# Mutating a nanobody against a bacterial acyltransferase domain protein

The surface this nanobody covered was mostly a greasy stretch of helix near the target's N-terminus, flanked by phenylalanines and charged residues from further along the chain. The target was a bacterial phospholipid/glycerol acyltransferase domain-containing protein, possibly just one domain of it. All structures and outcomes here were computed, and none was checked at the bench.

Target sequence: MWVYLLQKLSWIILTPLFKFFLHLKISGQKNFNLVKQKQFFIIANHISYLDPFLVSATVPFFKFLKMDFRYMTKAYWFKIYPIIKFLGAYPLKRKQKTLEKTLAETEKFIEKGKQMLIFPEGTIPKQGERLPVRQGIAYLAKKYNLPILPIALKGSDRINGEKSVDIKKIFSRKYSVSVKIGKPFYYNDVADNNMDYHSVAYKIMEQVRMIL

Starting nanobody: QVQLVESGGGSVQAGGSLRLSCVASGDTSNIVVEGWFRQAPGKEREGVAALIIVFGLTYYADSVKGRFTVSLDNAKNTVYLQMNSLKPEDTALYYCAAVAYELGEDQDLEPYMYWGQGTQVTVSA

A model of the two together, with the target as the first chain:
């Protein structure tokens, strides 16, 4: 599939640019070796329009060659930036009756063996805002029992403009971005039998927040 | 591994010109982006110009657009910064920097940032 090829090309082009312009620092990259299964979830906080590409840049290249990942985004962005569907984005379906129907496209990709990048907060917070955590990650984690790799993004919010990244801030080289990869975990590492999906989702997101 | 050596700095009167050179040696075919930074006394280091080699794309800080030009001589592995219409506020220590792919631990491909030692540019009023 050419989504796979464009993801690899984007890694090759963007990772040195992130290093050069954003002083990209990656820590915990060896934790990718702790994920033994080919398929896994990545969860991250979401603070910048660049976050899917920053997460991709943290993956060691030869491991990234073995990946073909997908991430959900708002349908609105496909009209503005149609190229994102060729980089692994797929649209959020809104106003569904059940969590299962809301996540139906996500589950199709999981069943095809794709790696999933999930932002449990669902959207980029405004300055200083703390967003609620959506319960979809708890449902998926329980159902599929795949390893979950937490990734924390820091600093990329500072290069946001009003509706996209601010290119002048990037080229100024005044802003640094760091990404920390935590240790993988499973649903049962953070959940017990009496927790609902909402409570488990917060425990899952805590794994990202505690490595910030 | 890549090594970067700058040259061409010096003193010049306002309105004058200088040409900085950055000679790259080592595994130079692995360089993806190369550029110039400067640090004026009492100020933070800032980006001046960059060349994204794979696309031939150039970028300039607003303060130098139209006055500075970055270029590449592939045969000599040298990136130039042509500085025209120099102003006293261009006085700074100028650094060449590059990002190149290297094989890191585990024999995986990693982008790595290299810096030169810097060359002084002084512009008199």
């Amino acid at each position: 599939m050419w989504v796979y090829l464009l993801q690899k090309l984007s890694w090759i082009i963007l990772t040195p640019l992130f290093k050069f312009f954003l002083h990209l620092k990656i820590s915990g990259q060896k934790n990718f070796n702790l994920v033994k299964q080919k398929q896994f979830f990545i969860i991250a906080n979401h603070i910048s329009y660049l976050d899917p590409f920053l997460v991709s840049a943290t993956v060691p290249f030869f491991k990234f060659l073995k990946m073909d990942f997908r991430y959900m985004t708002k349908a609105y962005w496909f009209k503005i930036y149609p190229i994102i569907k060729f980089l692994g984005a797929y649209p959020l379906k809104r106003k569904q009756k059940t969590l299962e129907k809301t996540l139906a496209e996500t589950e199709k990709f999981i069943e095809k063996g794709k790696q999933m990048l999930i932002f449990p907060e669902g959207t980029i917070p405004k300055q200083g805002e703390r967003l609620p955590v959506r319960q979809g990650i708890a449902y998926l984690a329980k159902k599929y029992n795949l390893p979950i790799l937490p990734i924390a993004l820091k600093g990329s919010d500072r290069i946001n403009g009003e509706k996209s990244v601010d290119i002048k801030k990037i080229f100024s080289r005044k802003y640094s971005v760091s990404v920390k990869i935590g240790k993988p975990f499973y649903y049962n590492d953070v959940a017990d039998n009496n927790m609902d999906y909402h409570s488990v989702a917060y425990k899952i997101m805590e794994q990202v927040r505690m490595i910030l | 591994q890549v090594q970067l050596v700058e040259s061409g700095g010096g003193s010049v009167q306002a309105g004058g010109s200088l040409r900085l050179s950055c000679v790259a040696s080592g595994d130079t075919s692995n360089i993806v982006v190369e550029g110039w930074f400067r640090q004026a006394p009492g100020k933070e280091r800032e980006g001046v110009a960059a060349l994204i080699i794979v696309f031939g794309l150039t970028y300039y800080a607003d303060s130098v657009k139209g006055r500075f030009t970055v270029s590449l001589d592939n045969a000599k592995n040298t990136v130039y910064l042509q500085m025209n219409s120099l102003k006293p506020e261009d006085t700074a220590l100028y650094y060449c920097a590059a990002v190149a792919y290297e094989l890191g631990e585990d024999q995986d491909l990693e982008p790595y940032m290299y810096w030169g030692q810097g060359t002084q540019v002084t512009v008199s009023a």

Numbering runs sequentially along each chain, with no antibody scheme. Each round's mutations were made on the template, meaning the best design up to that point, and judged against it.

## Round 1: L109F+P111T

With L109F+P111T, the nanobody ranked below the template in predicted binding. In CDR3, Leu109 had rested on target Phe61, and phenylalanine reached Phe62 as well. Thr111 kept the proline's contacts with target Thr15 and Pro16. Losing proline's rigidity may have outweighed the added aromatic contact, though neither mutation was tested alone. Both were dropped.

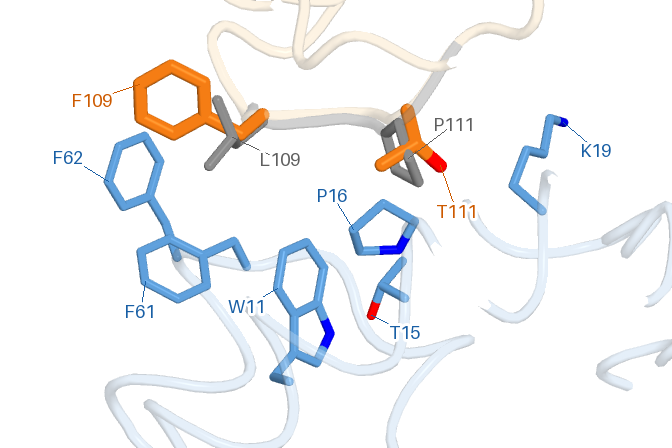
L109F+P111T near target Thr15, Pro16, Phe61 and Phe62, with old side chains gray, new ones orange and target residues blue. Throughout, dashed lines are the polar contacts of just the one model drawn; only those that persist from model to model count as bonds in the text.

## Round 2: Y59F+Q107G

Engineering in Y59F+Q107G gave the target a tighter predicted partner. CDR2 residue 59 lay against target Phe171 with or without its hydroxyl. In CDR3, Gln107 had only grazed target Phe62, and glycine made no lasting contact. The contacts did not explain the gain, although glycine might have let the loop settle more comfortably. Both mutations entered the template.

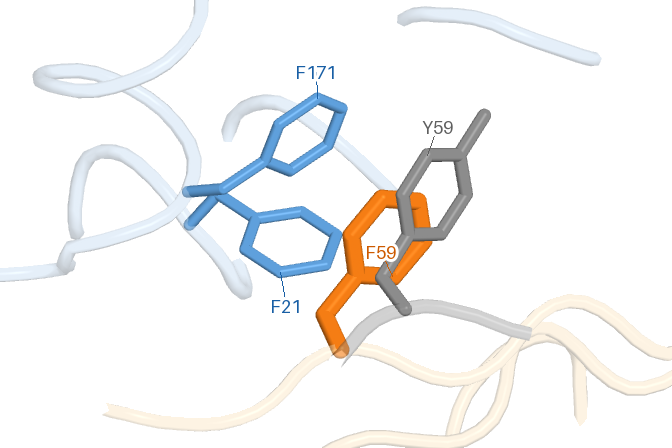
Y59F beside target Phe21 and Phe171.

## Round 3: F59Y+P111L

F59Y+P111L seemed to hurt modelled binding badly. The restored tyrosine still met target Phe171, Leu111 stayed on target Thr15 and Pro16, and the binder's Leu109 even picked up target Phe62. A cost in loop shape or crowding was plausible, since leucine is bulkier than proline and leaves the backbone freer. The template stood.

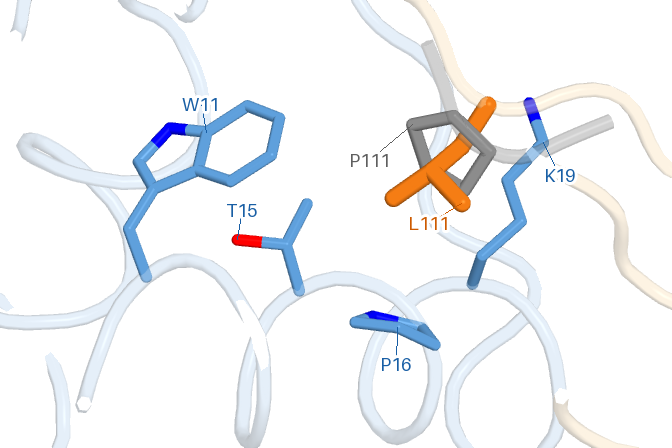
P111L with target Trp11, Thr15, Pro16 and Lys19.

## Round 4: F59Y+M113Y

The F59Y+M113Y variant was predicted to bind far worse. In the template, Phe59 touched target Phe171, while Met113 in CDR3 lay across target Lys19 and Phe20. The variant could not be placed reliably, so its contacts were unknown. A rigid ring may have fitted poorly where flexible methionine had been, and the pair was discarded.

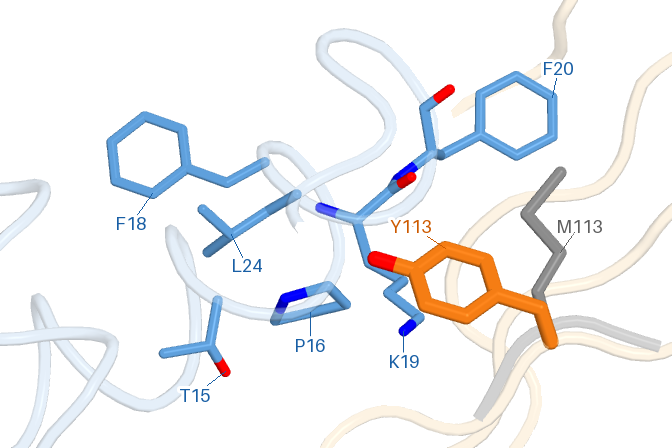
M113Y laid onto the template's pose, near target Lys19 and Phe20.

## Round 5: I52T+F55H

For I52T+F55H, the computed call was worse. These CDR2 positions had covered two aliphatic residues of the target helix, Ile52 on Leu17 and Phe55 on Ile13. Threonine only brushed Leu17 and histidine held no steady contact, though binder Phe59 gained target Phe21. Smaller, more polar side chains probably covered this oily patch less well, and neither was kept.

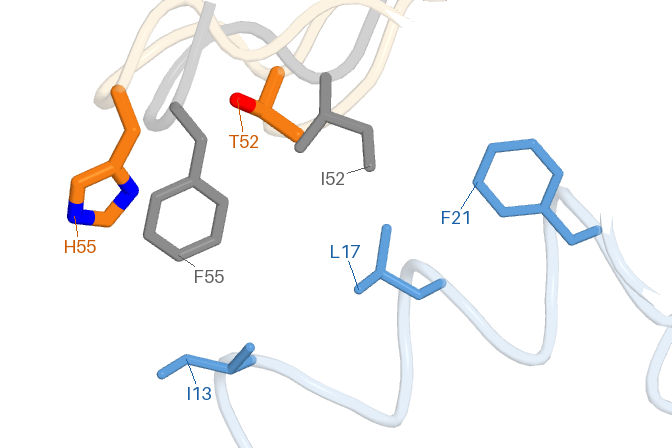
I52T+F55H facing target Ile13, Leu17 and Phe21.

## Round 6: V99T

With V99T, the design fell below the template as a predicted binder. Val99 in CDR3 sat among target Pro16, Lys19 and Phe20. Threonine kept those neighbors, and binder Trp115 gained a contact with target Arg173. Because threonine has nearly valine's shape, the likely cost was burying a hydroxyl in place of a methyl group. Valine stayed.

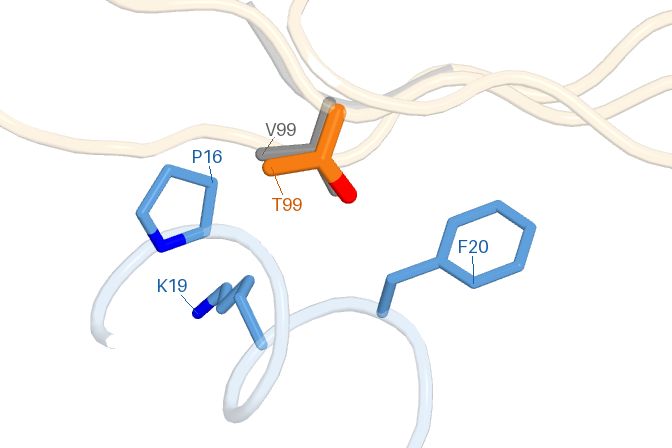
V99T among target Pro16, Lys19 and Phe20.

## Round 7: A50D+P111Q

Building in A50D+P111Q made the nanobody a much looser partner in the prediction. Ala50 in CDR2 had sat against target Phe20 and Phe21, and Pro111 against target Thr15 and Pro16. No trustworthy pose emerged afterward. Burying a carboxylate against aromatic rings would be costly, but losing the proline could also have contributed. Neither went forward.

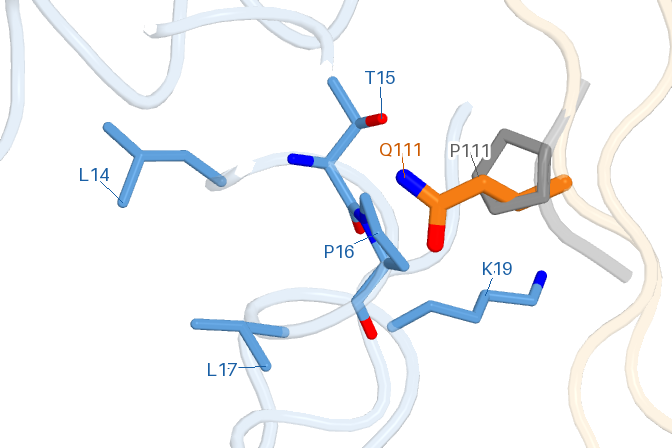
P111Q overlaid on the template's pose, near target Thr15, Pro16 and Lys19.

## Round 8: V32M+Y101F

V32M+Y101F appeared to help predicted binding. Met32 in CDR1 touched target Pro16, as valine had. Phe101 in CDR3 retained the packing against target Trp11, Ile12 and Pro16 but gave up tyrosine's hydrogen bond to the Ile12 backbone. Binder Pro111 also lost touch with Pro16. A better nonpolar fit may have compensated, though the credit could not be divided. Both joined the template.

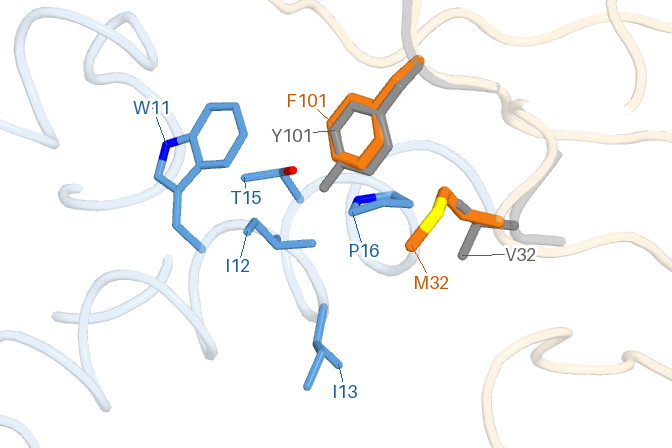
V32M+Y101F around target Trp11, Ile12 and Pro16.

## Round 9: G35S

The G35S variant was expected to bind far worse. Gly35, at the end of CDR1, had scarcely reached target Phe20, whereas serine pressed against it. Meanwhile target Phe21 lost binder Ala50 and met binder Phe59. Glycine probably left room for the Phe20 ring, so that even a small side chain disturbed the surrounding fit. Glycine was retained.

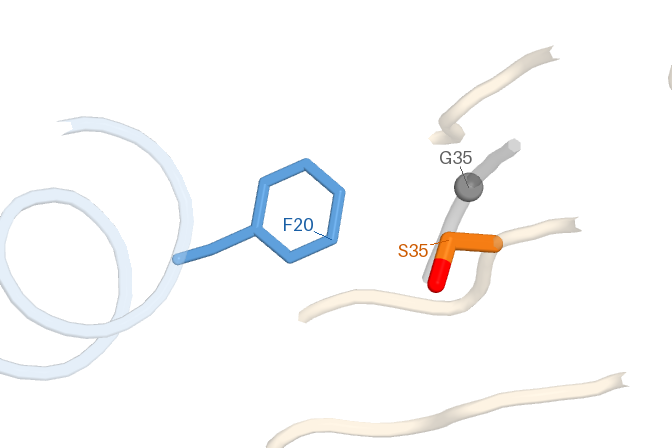
G35S next to target Phe20.

## Round 10: V33S+L109P

The computed verdict on V33S+L109P was far worse. Val33 in CDR1 had bridged target Leu17 and Phe20; serine met Pro16 and Phe20 instead. Pro109 touched target Phe62 in addition to Phe61.

The whole pose shifted. New contacts included a hydrogen bond from the backbone of binder Arg45 to target Arg173, but binder Phe59, Val99 and Phe101 lost target Phe171, Lys19 and Ile12, respectively. Either a missing hydrophobic support or a kinked CDR3 could have caused this, and the pair was dropped.

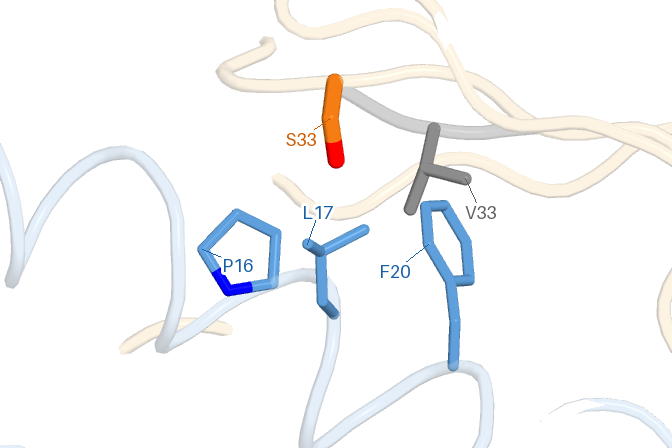
V33S with target Pro16, Leu17 and Phe20.

## Round 11: A50L

With A50L, predicted binding ranked far below the template's. Alanine had nestled against target Phe20 and Phe21, and the leucine variant had no dependable placement. Since greasy leucine fared badly here, as aspartate had in a pair, limited space was the simplest inference. Alanine remained.

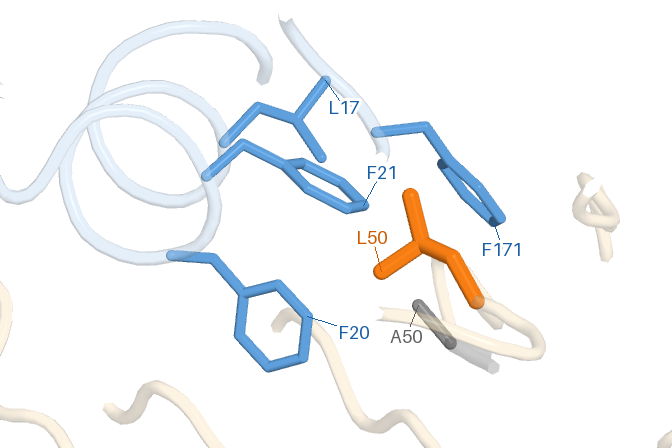
A50L among target Leu17, Phe20, Phe21 and Phe171.

## Round 12: M113Q

Introducing M113Q left the target with a looser partner, as modelled. Glutamine held on to target Lys19 but lost methionine's contact with Phe20. The two side chains are similar in length, so the polar amide was presumably a poorer match for that ring than the thioether. The template kept methionine.

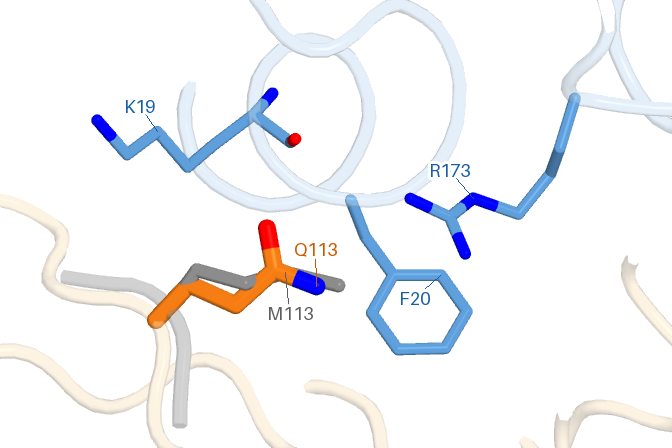
M113Q near target Lys19, Phe20 and Arg173.

## Round 13: P111L

P111L on its own seemed to do heavy damage to predicted binding. In this template the proline touched only target Thr15, while leucine extended to Pro16 and Lys19 too. Wider contact evidently did not mean a better fit. Every variant that replaced Pro111 had lost ground, suggesting that its ring held CDR3 in a useful shape. Proline stayed.

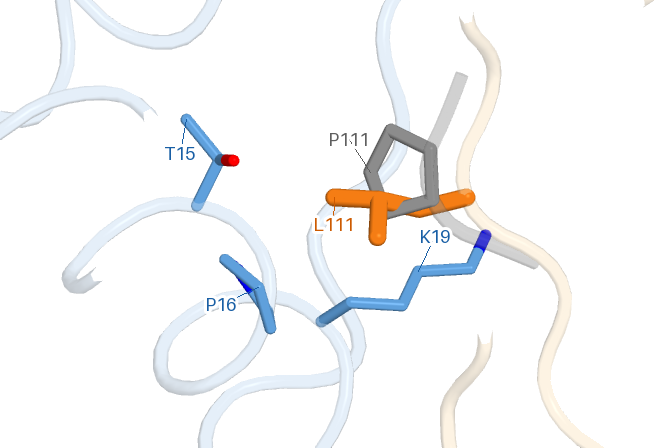
P111L beside target Thr15, Pro16 and Lys19.

## Round 14: F59Y+D108L

The F59Y+D108L variant bound far worse in the prediction. Phe59 had rested on target Phe171. Asp108 in CDR3 had contacted target Pro60, Phe61 and Phe62, hydrogen bonding to the backbone of both phenylalanines. They begin a helix, where exposed NH groups welcome a carboxylate, and leucine cannot accept such bonds. That loss was a plausible cause, but there was no reliable pose to inspect. The template was unchanged.

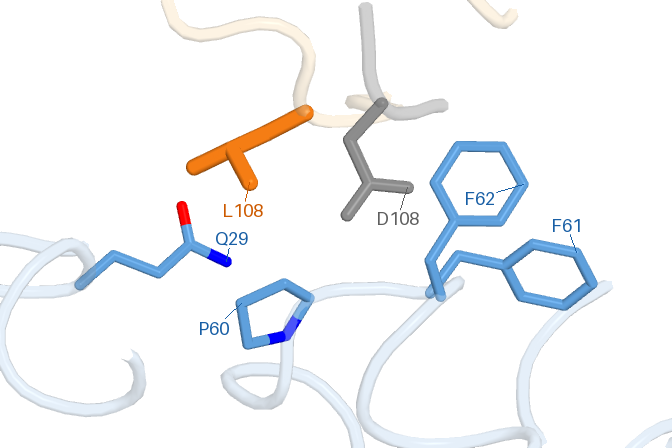
D108L by target Pro60, Phe61 and Phe62.

## Round 15: F59Y

For F59Y alone, the predicted call was no real difference. Either ring lay against target Phe171, and phenylalanine stayed in the template. This suggested that the large losses in rounds 3, 4 and 14 came from the accompanying mutations. It also pointed toward Q107G for the gain in round 2, although the background had changed since then.

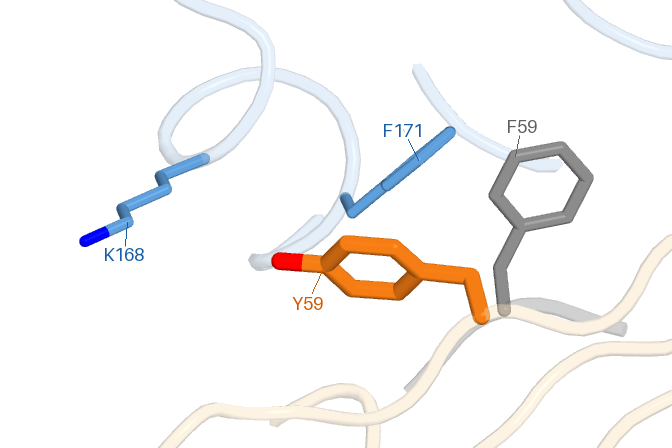
F59Y with target Lys168 and Phe171.

## Round 16: F59I

With F59I, the nanobody rose above the template in predicted binding. Phenylalanine had contacted only target Phe171, whereas isoleucine engaged Phe21 as well. The branched aliphatic side chain may have fitted between those target rings better than either aromatic residue did. The mutation was kept.

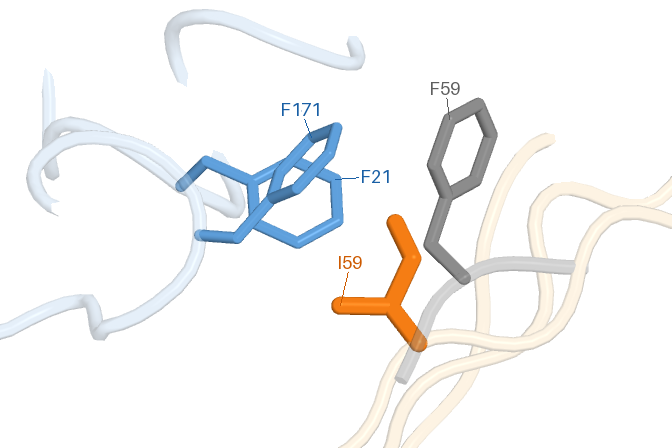
F59I alongside target Phe21 and Phe171.

## The resulting design: V32M+Y59I+Y101F+Q107G

The best design overall came from round 16. It ranked far above the starting nanobody in predicted binding, with a confidently modelled interface.

Final sequence: QVQLVESGGGSVQAGGSLRLSCVASGDTSNIMVEGWFRQAPGKEREGVAALIIVFGLTIYADSVKGRFTVSLDNAKNTVYLQMNSLKPEDTALYYCAAVAFELGEDGDLEPYMYWGQGTQVTVSA

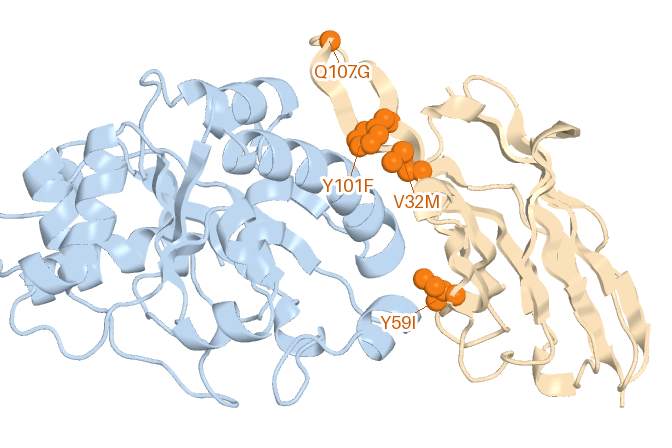
The whole final complex, with the target pale blue, the binder pale orange and side chains that differ from the start as orange spheres.

## What this target wants from a binder

The predictions favored close nonpolar coverage of the target helix from Trp11 to Phe21. On the binder, that meant Met32 and Phe101 around target Pro16, Val33 and Ile52 on Leu17, Phe55 on Ile13, and Val99 and Met113 across Lys19 and Phe20. At binder position 59, isoleucine spanning target Phe21 and Phe171 was preferred to either aromatic residue tried.

They also favored keeping binder Gly35 and Ala50 tiny where the target's Phe20 and Phe21 lay. In CDR3, the preferred design had proline at 111, glycine at 107, and aspartate at 108 to accept hydrogen bonds from the target backbone at Phe61 and Phe62. The changes to avoid, as modelled, were polar replacements for the hydrophobic residues covering the helix, added bulk at binder positions 35 and 50, and giving up Pro111 or Asp108 for more hydrophobic surface.